The target was the DUF2171 domain-containing protein of Deinobacterium chartae.

Target sequence: MDNIFSSIREHMPVLDVTETQVGTVDRLEDDRIKLTRDENQRHHWIPLEWVDRVDENVHLKLPLTEITARWQEEHAGKE

Starting nanobody, numbered sequentially along the chain: QVQLVETGGGSVQAGDSLTLSCAASERISSDTAVGWYRQVPGKEREPVAALNVEKDRTNYADSVEGRFTISRDNAKNTMYLRMSSLKPEDTAVYYCAALRLRGRYYAPVYWGQGTQVTVSS

The two are predicted to dock like this:
């Protein structure tokens, strides 16, 4: 388990199941990946359980439409 | 706001084919992520098929791979799900979904109202 996550590094692209970019890794946290701020200046977090494989990118098991419906978003007051 | 309307559902027998259509009120372009989902009562909605319009890449749930095909008609703002070799387990309400990637923000996911597919043995 820990071996595939040990390759996750800052600046890696995060891709959905059709290789649409979800975001970019800011850092690995306990059970989730923090993504860099999007153009709306908000961070998002995705659980490690959504990771399918890691090469030069972090590949997720889900389509973007499901990811954006379920991911954790930074609250508006944290600008 | 994008409006999505599914059509083409119905009752069929196992082994039959059925094609679902999803008409969008706006153009489905390379800045739109699209897909099909299904929901059996009492269970969570699950992804069935996804299309990356820009890269022309698809992905399918394991349970439907090889039997279902997602496609798009540029001329009509319409997405399709061709379902073949249907099984009773495919019985569900089918939804199309779209997400606009345009601009500086992701818009919310837009959902259709759903169309029932019932497969009898």
């Amino acid at each position: 388990m820990d071996n595939i996550f040990s390759s996750i590094r800052e600046h890696m692209p995060v891709l959905d199941v059709t290789e649409t970019q979800v975001g970019t890794v800011d850092r690995l946290e306990d059970d989730r990946i923090k993504l860099t701020r999007d153009e709306n200046q908000r961070h998002h977090w995705i659980p490690l359980e959504w990771v399918d494989r890691v090469d030069e990118n972090v590949h997720l098991k889900l389509p973007l439409t499901e990811i954006t419906a379920r991911w954790q978003e930074e609250h508006a007051g944290k600008e | 706001q994008v409006q999505l309307v599914e059509t083409g559902g119905g009752s069929v027998q196992a082994g039959d084919s059925l094609t679902l259509s999803c008409a969008a009120s706006e153009r489905i372009s390379s800045d739109t992520a699209v897909g099909w989902y299904r929901q059996v009562p009492g269970k969570e909605r699950e992804p069935v098929a996804a299309l990356n319009v820009e890269k022309d890449r698809t992905n399918y749930a394991d349970s439907v791979e090889g039997r279902f095909t997602i496609s798009r008609d540029n001329a009509k703002n319409t997405m399709y799900l061709r379902m073949s070799s249907l099984k009773p387990e495919d019985t569900a309400v089918y939804y199309c979904a779209a997400l606009r990637l345009r601009g500086r923000y992701y818009a919310p996911v837009y959902w259709g109202q759903g169309t029932q597919v019932t497969v009898s043995s």

Every structure and every verdict on binding below was computed, not measured.

The first variant combined R57K in CDR2 with A107F and P108T in CDR3. Binder R57 had formed a salt bridge with target E19, while A107 and P108 had no steady contact. As I read the prediction, the trio was a gain for binding, and all three were carried forward. K57 kept the salt bridge and also reached target T18, while T108 stayed off the target. F107 settled against target V22, L64, T68 and W71. Covering that largely hydrophobic patch plausibly helped, though this variant could not apportion the credit.

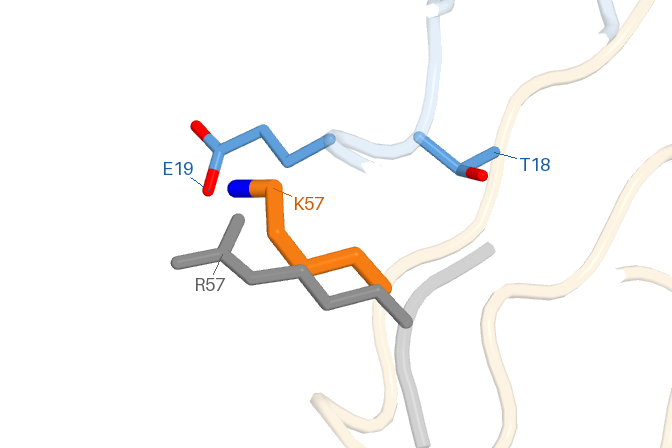
R57K beside target T18 and E19, with the old side chain in gray, the new one in orange and target residues in blue. The close-ups each come from a single predicted structure, whose polar contacts are dashed; a bond that most other predictions lack is treated as absent in the text.

N52L replaced a CDR2 asparagine that hydrogen-bonded to target T20 and to the backbone of T18 and E19. It rendered the binder far less potent in the prediction and was dropped. No reliable pose emerged. Leucine is close to asparagine in size but has no polar side-chain atoms, so the lost hydrogen bonds were the likely cause.

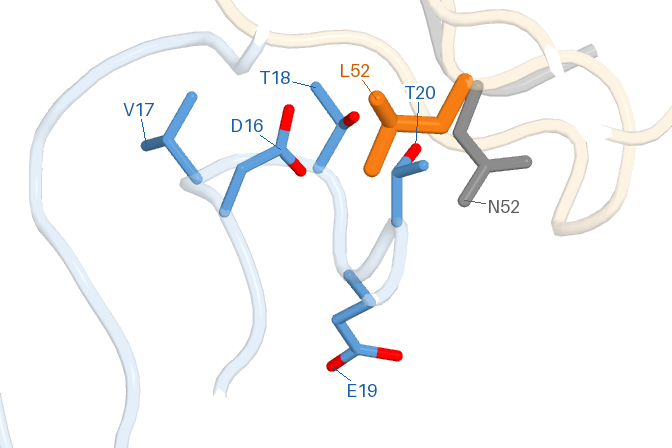
N52L, laid onto the earlier design's pose, with target D16 through T20.

G103W put a large ring on a CDR3 glycine that only grazed target E39. Under this mutation, predicted binding was much worse, and the glycine stayed. W103 packed against E39, but neighbouring binder R104 lost hydrogen bonds to target E39 and the backbone of R37. The tryptophan may have nudged the loop out of place, costing more than its new contact was worth.

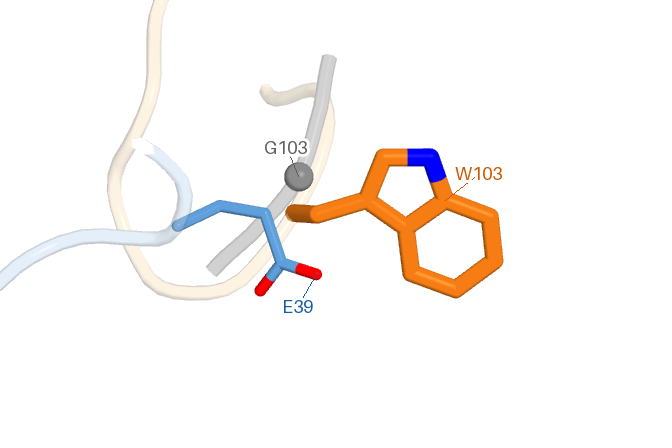
G103W next to target E39.

F107A removed the CDR3 ring that lay against target V22, L64, T68 and W71. Checked in silico, it looked like a major downgrade and was rejected. The model could no longer place the binder with confidence. A methyl group presumably could not cover the patch, and this lone reversion suggested that F107 had contributed much of the first variant's gain.

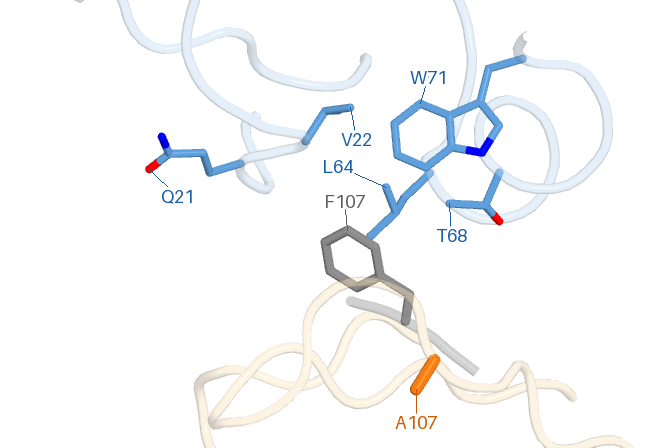
F107A with target Q21, V22, L64, T68 and W71.

R104T, Y105H and Y106F changed consecutive CDR3 residues. R104 had hydrogen-bonded along target R37 to E39, and Y106 had rested on N40. Y105 had hydrogen-bonded to target Q21 and T24 and packed against Q21, V22, G23 and D38. Predicted engagement of the target waned sharply, and none of the three was kept. T104 retained only the backbone bonds to E39, H105 touched only G23, and F106 merely brushed D38 and N40. Losing the reach and hydroxyl of Y105 seemed the likeliest cause, but it was not isolated.

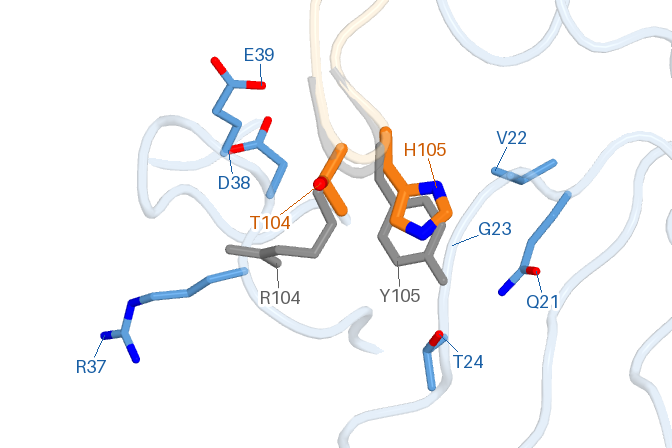
Y105H and R104T with target Q21 through T24 and R37 through E39.

Y105N and F107V shrank two CDR3 aromatics, the tyrosine lying along target Q21 to T24 and the phenylalanine on the patch around L64. Taken as a whole, this variant was predicted to bind far less tightly than the best design so far, and it was set aside. It yielded no trustworthy pose. Both side chains were probably too short to replace the rings, although their separate costs remained unknown.

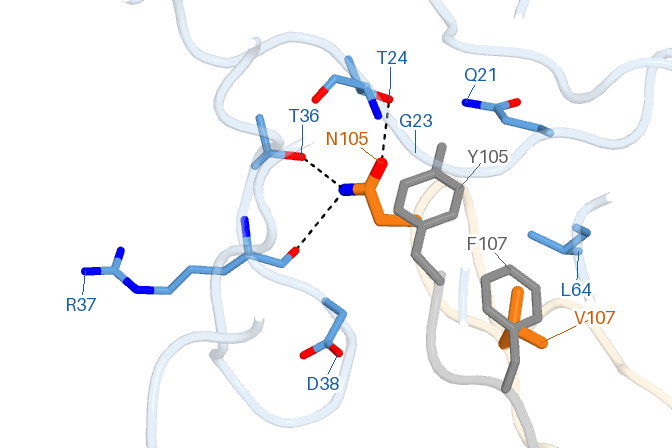
Y105N and F107V with target Q21, G23, T24, T36 through D38, and L64.

Y106V altered the CDR3 tyrosine between those two aromatics, whose only contact was target N40. The way I read the model, this was a gain for binding, and it joined the best design so far. V106 packed against target D38 and E39 instead. A compact, branched side chain may have fitted closer to this target loop than the ring could.

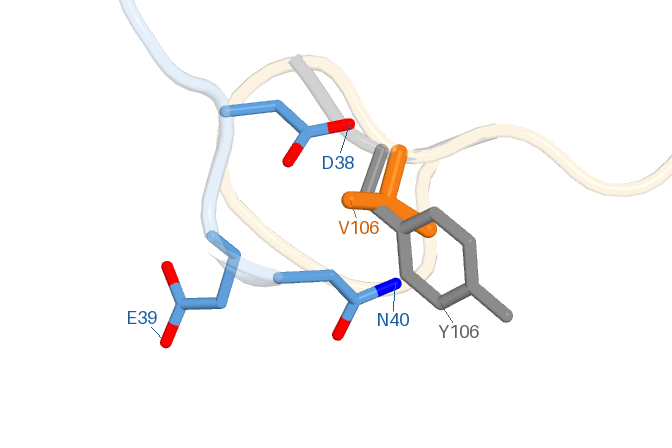
Y106V with target D38, E39 and N40.

R104P changed a CDR3 residue that now held target E39 through hydrogen bonds from its own backbone. The mutation left the binder less potent in the prediction and was not kept. P104 packed on E39 and retained the backbone-to-backbone bond but lost the other, while binder Y105 lost its bond to target T24. Proline has no backbone NH to donate and restricts the chain's shape, which could explain both losses.

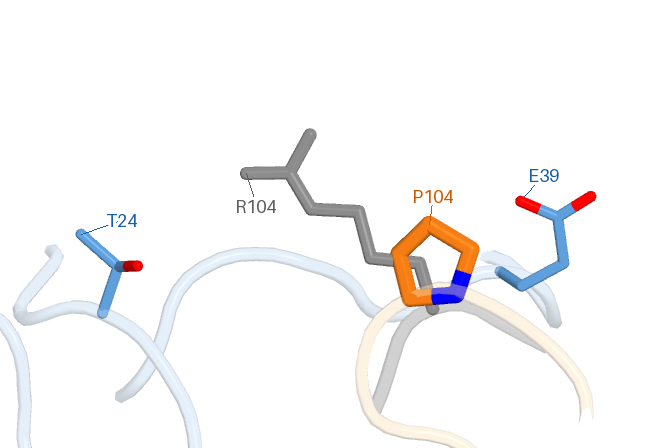
R104P with target T24 and E39.

L51I in CDR2 was paired with G103L in CDR3, at positions that had only skimmed target T18 and E39, respectively. With the pair in place, modelled binding was worse, and both were discarded. I51 remained marginal, and L103 packed on E39. Binder R104 gained a salt bridge to E39 but lost a backbone hydrogen bond to it, and Y105 again let go of target T24. A disturbed CDR3 was a plausible cause, though L51I could not be cleared.

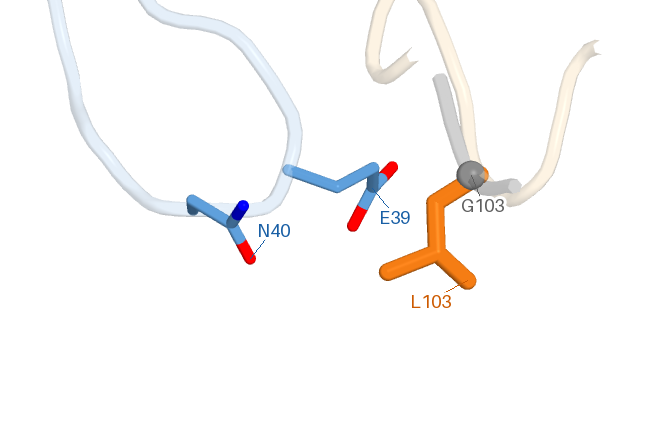
G103L with target E39 and N40.

N52L returned alongside K55R and T58G, all in CDR2. N52 had hydrogen-bonded along target T18 to T20, K55 had made a salt bridge and a hydrogen bond with E19, and T58 had lightly touched T18. In silico, the set looked like a downgrade, and it was left behind. The binder adopted a different pose in which none of the new residues held a steady contact. This fitted the idea that polar CDR2 contacts helped position the binder.

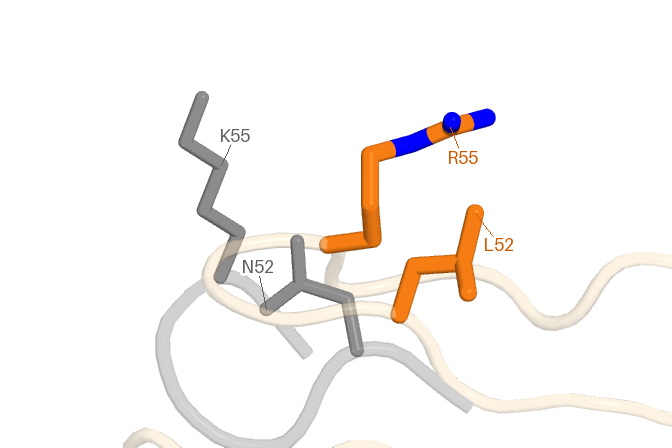
N52L and K55R, with the old binder laid onto the new pose and no target residue close enough to be drawn.

L99A trimmed a CDR3 leucine that packed against target L64 and T65. Predicted engagement of the target intensified, and the mutation was carried forward. A99 kept the L64 contact and gave up T65. The contacts alone did not explain the gain, though the smaller side chain may have eased crowding against the target helix.

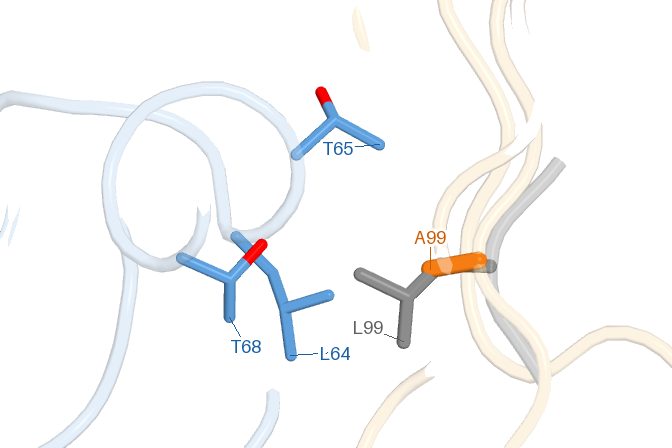
L99A with target L64, T65 and T68.

T32I in CDR1 came with G103Y in CDR3, replacing residues at the very edge of contact with target T20 and E39, respectively. On its own, this variant was expected to bind about as tightly as the best design so far, which stayed in place. I32 reached target L64 and Y103 packed on E39, to no net benefit. Bulk at 103 was therefore not always ruinous, although a gain from one mutation could have masked a loss from the other.

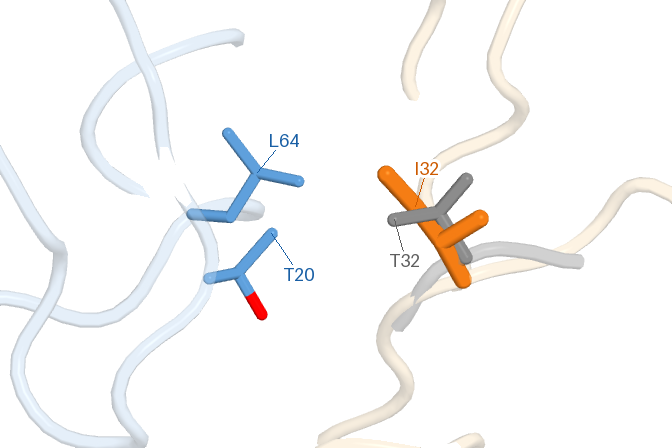
T32I with target T20 and L64.

T32V and A33V changed adjacent CDR1 residues, of which T32 just brushed target T20 and A33 packed on L64. To my eye, the prediction showed a gain for binding, and both were adopted. V32 packed on T20, and V33 spanned T20 and L64, although binder K55 lost its salt bridge to target E19. The valines probably filled space between the T20 loop and the helix, but neither was tested alone.

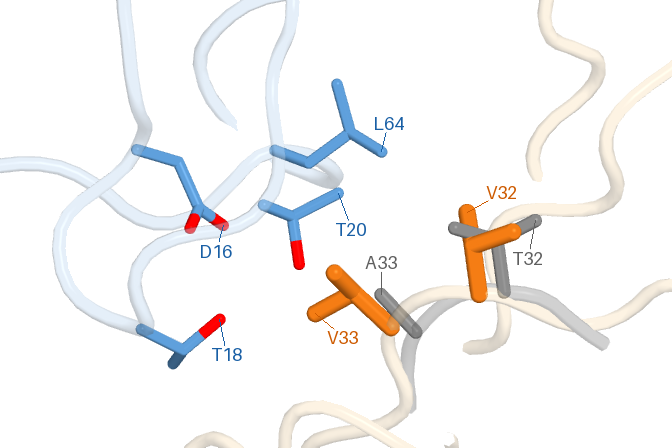
A33V and T32V with target D16, T18, T20 and L64.

D56G in CDR2 was combined with R102L and R104I in CDR3. D56 and R102 had no lasting target contact, and R104 bonded to target E39 through its backbone. The mutations made the binder neither appreciably more nor less potent in the prediction, and they were not retained. G56 and L102 stayed clear of the target, while I104 preserved both bonds to E39. The backbone at 104 apparently mattered more than the arginine side chain.

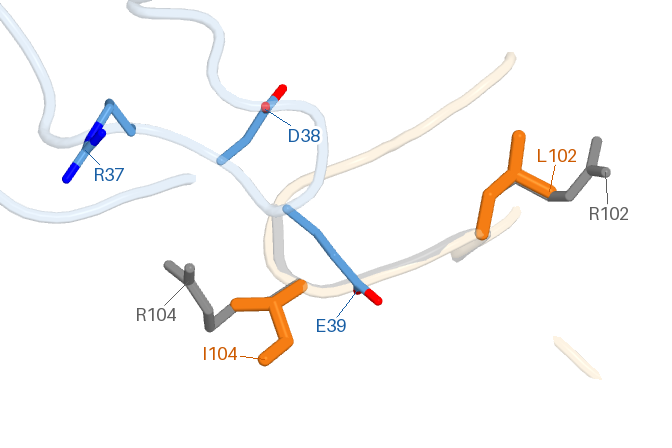
R104I and R102L with target R37, D38 and E39.

A99P and R104N altered the CDR3 alanine on target L64 and the arginine whose backbone held E39. Under these mutations, computed binding was far worse, and neither was taken up. No dependable pose was found. Since position 104 had tolerated isoleucine, I suspected that proline at 99 had distorted the base of the loop, but asparagine could also have contributed.

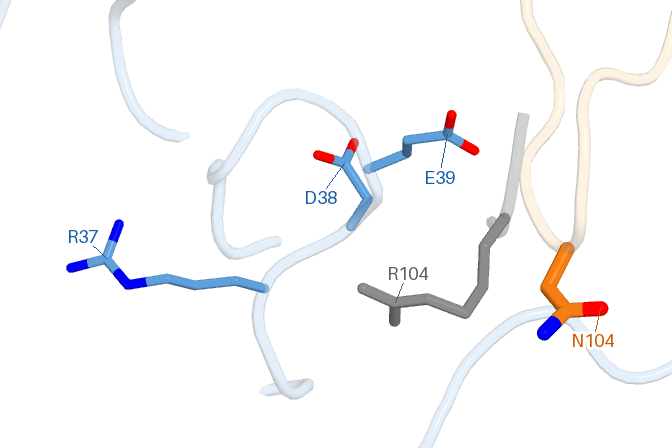
R104N, laid onto the earlier design's pose, with target R37, D38 and E39.

K57E reversed the charge of a CDR2 residue lying against target T18 and E19, and F107L replaced the CDR3 ring on V22, L64 and T68. Checked computationally, the pair looked like a wash, and the best design so far stood. The pose changed, however. E57 had no steady contact, perhaps repelled by E19, and L107 moved to target E39, packing on it and forming a backbone hydrogen bond. The tie thus did not show that either mutation suited the earlier pose.

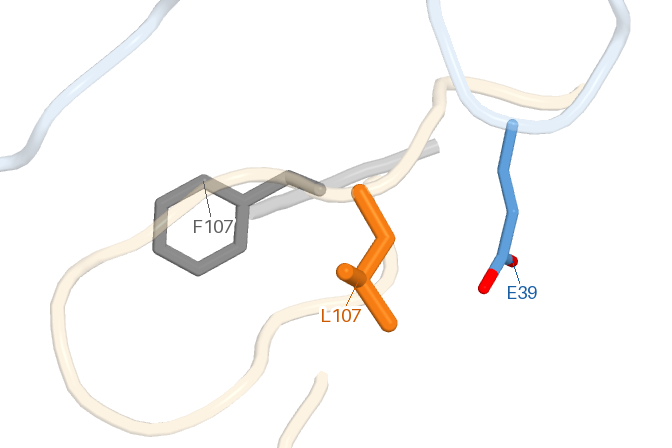
F107L with target E39, the old binder laid onto the new pose.

The best design overall was the variant that added T32V and A33V to R57K, A107F, P108T, Y106V and L99A. It was predicted to bind far better than the start, with a confidently modelled interface.

Final sequence: QVQLVETGGGSVQAGDSLTLSCAASERISSDVVVGWYRQVPGKEREPVAALNVEKDKTNYADSVEGRFTISRDNAKNTMYLRMSSLKPEDTAVYYCAAARLRGRYVFTVYWGQGTQVTVSS

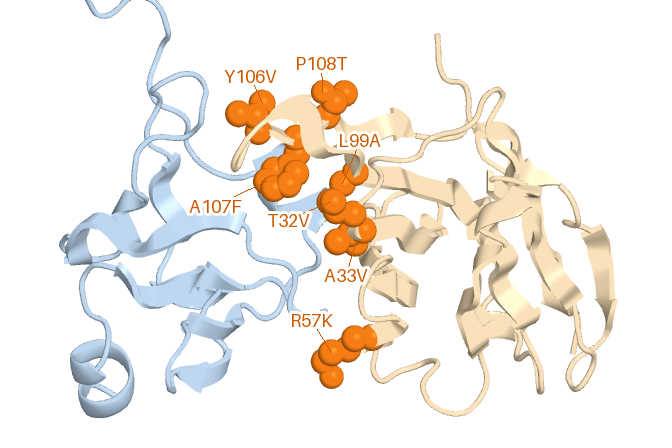
The whole final complex, with the target in pale blue, the binder in pale orange and side chains that differ from the start as orange spheres.

For this target, the predictions favored a large hydrophobic side chain, phenylalanine, at binder 107 to cover target V22, L64 and T68. They also favored tyrosine at 105 along target Q21 to T24, and asparagine at 52 to hydrogen-bond with the T18 to T20 loop. Around these anchors, compact nonpolar residues did best: alanine at 99 against L64, valine at 106 against D38 and E39, and the valine pair at 32 and 33 over T20 and L64. Position 104 appeared to need a backbone free to bond with E39 more than any particular side chain.

Binder K55, K57 and N59 lined target V17 to E19, while Y37, P47, A50, A97 and V109 met target P63 to E66, but none was mutated on its own. The predictions argued against leucine at 52, alanine at 107, tryptophan at 103 and proline at 104. Less certainly, since these came only in combinations, they also disfavored smaller residues at 105, valine at 107, leucine at 103 and proline at 99.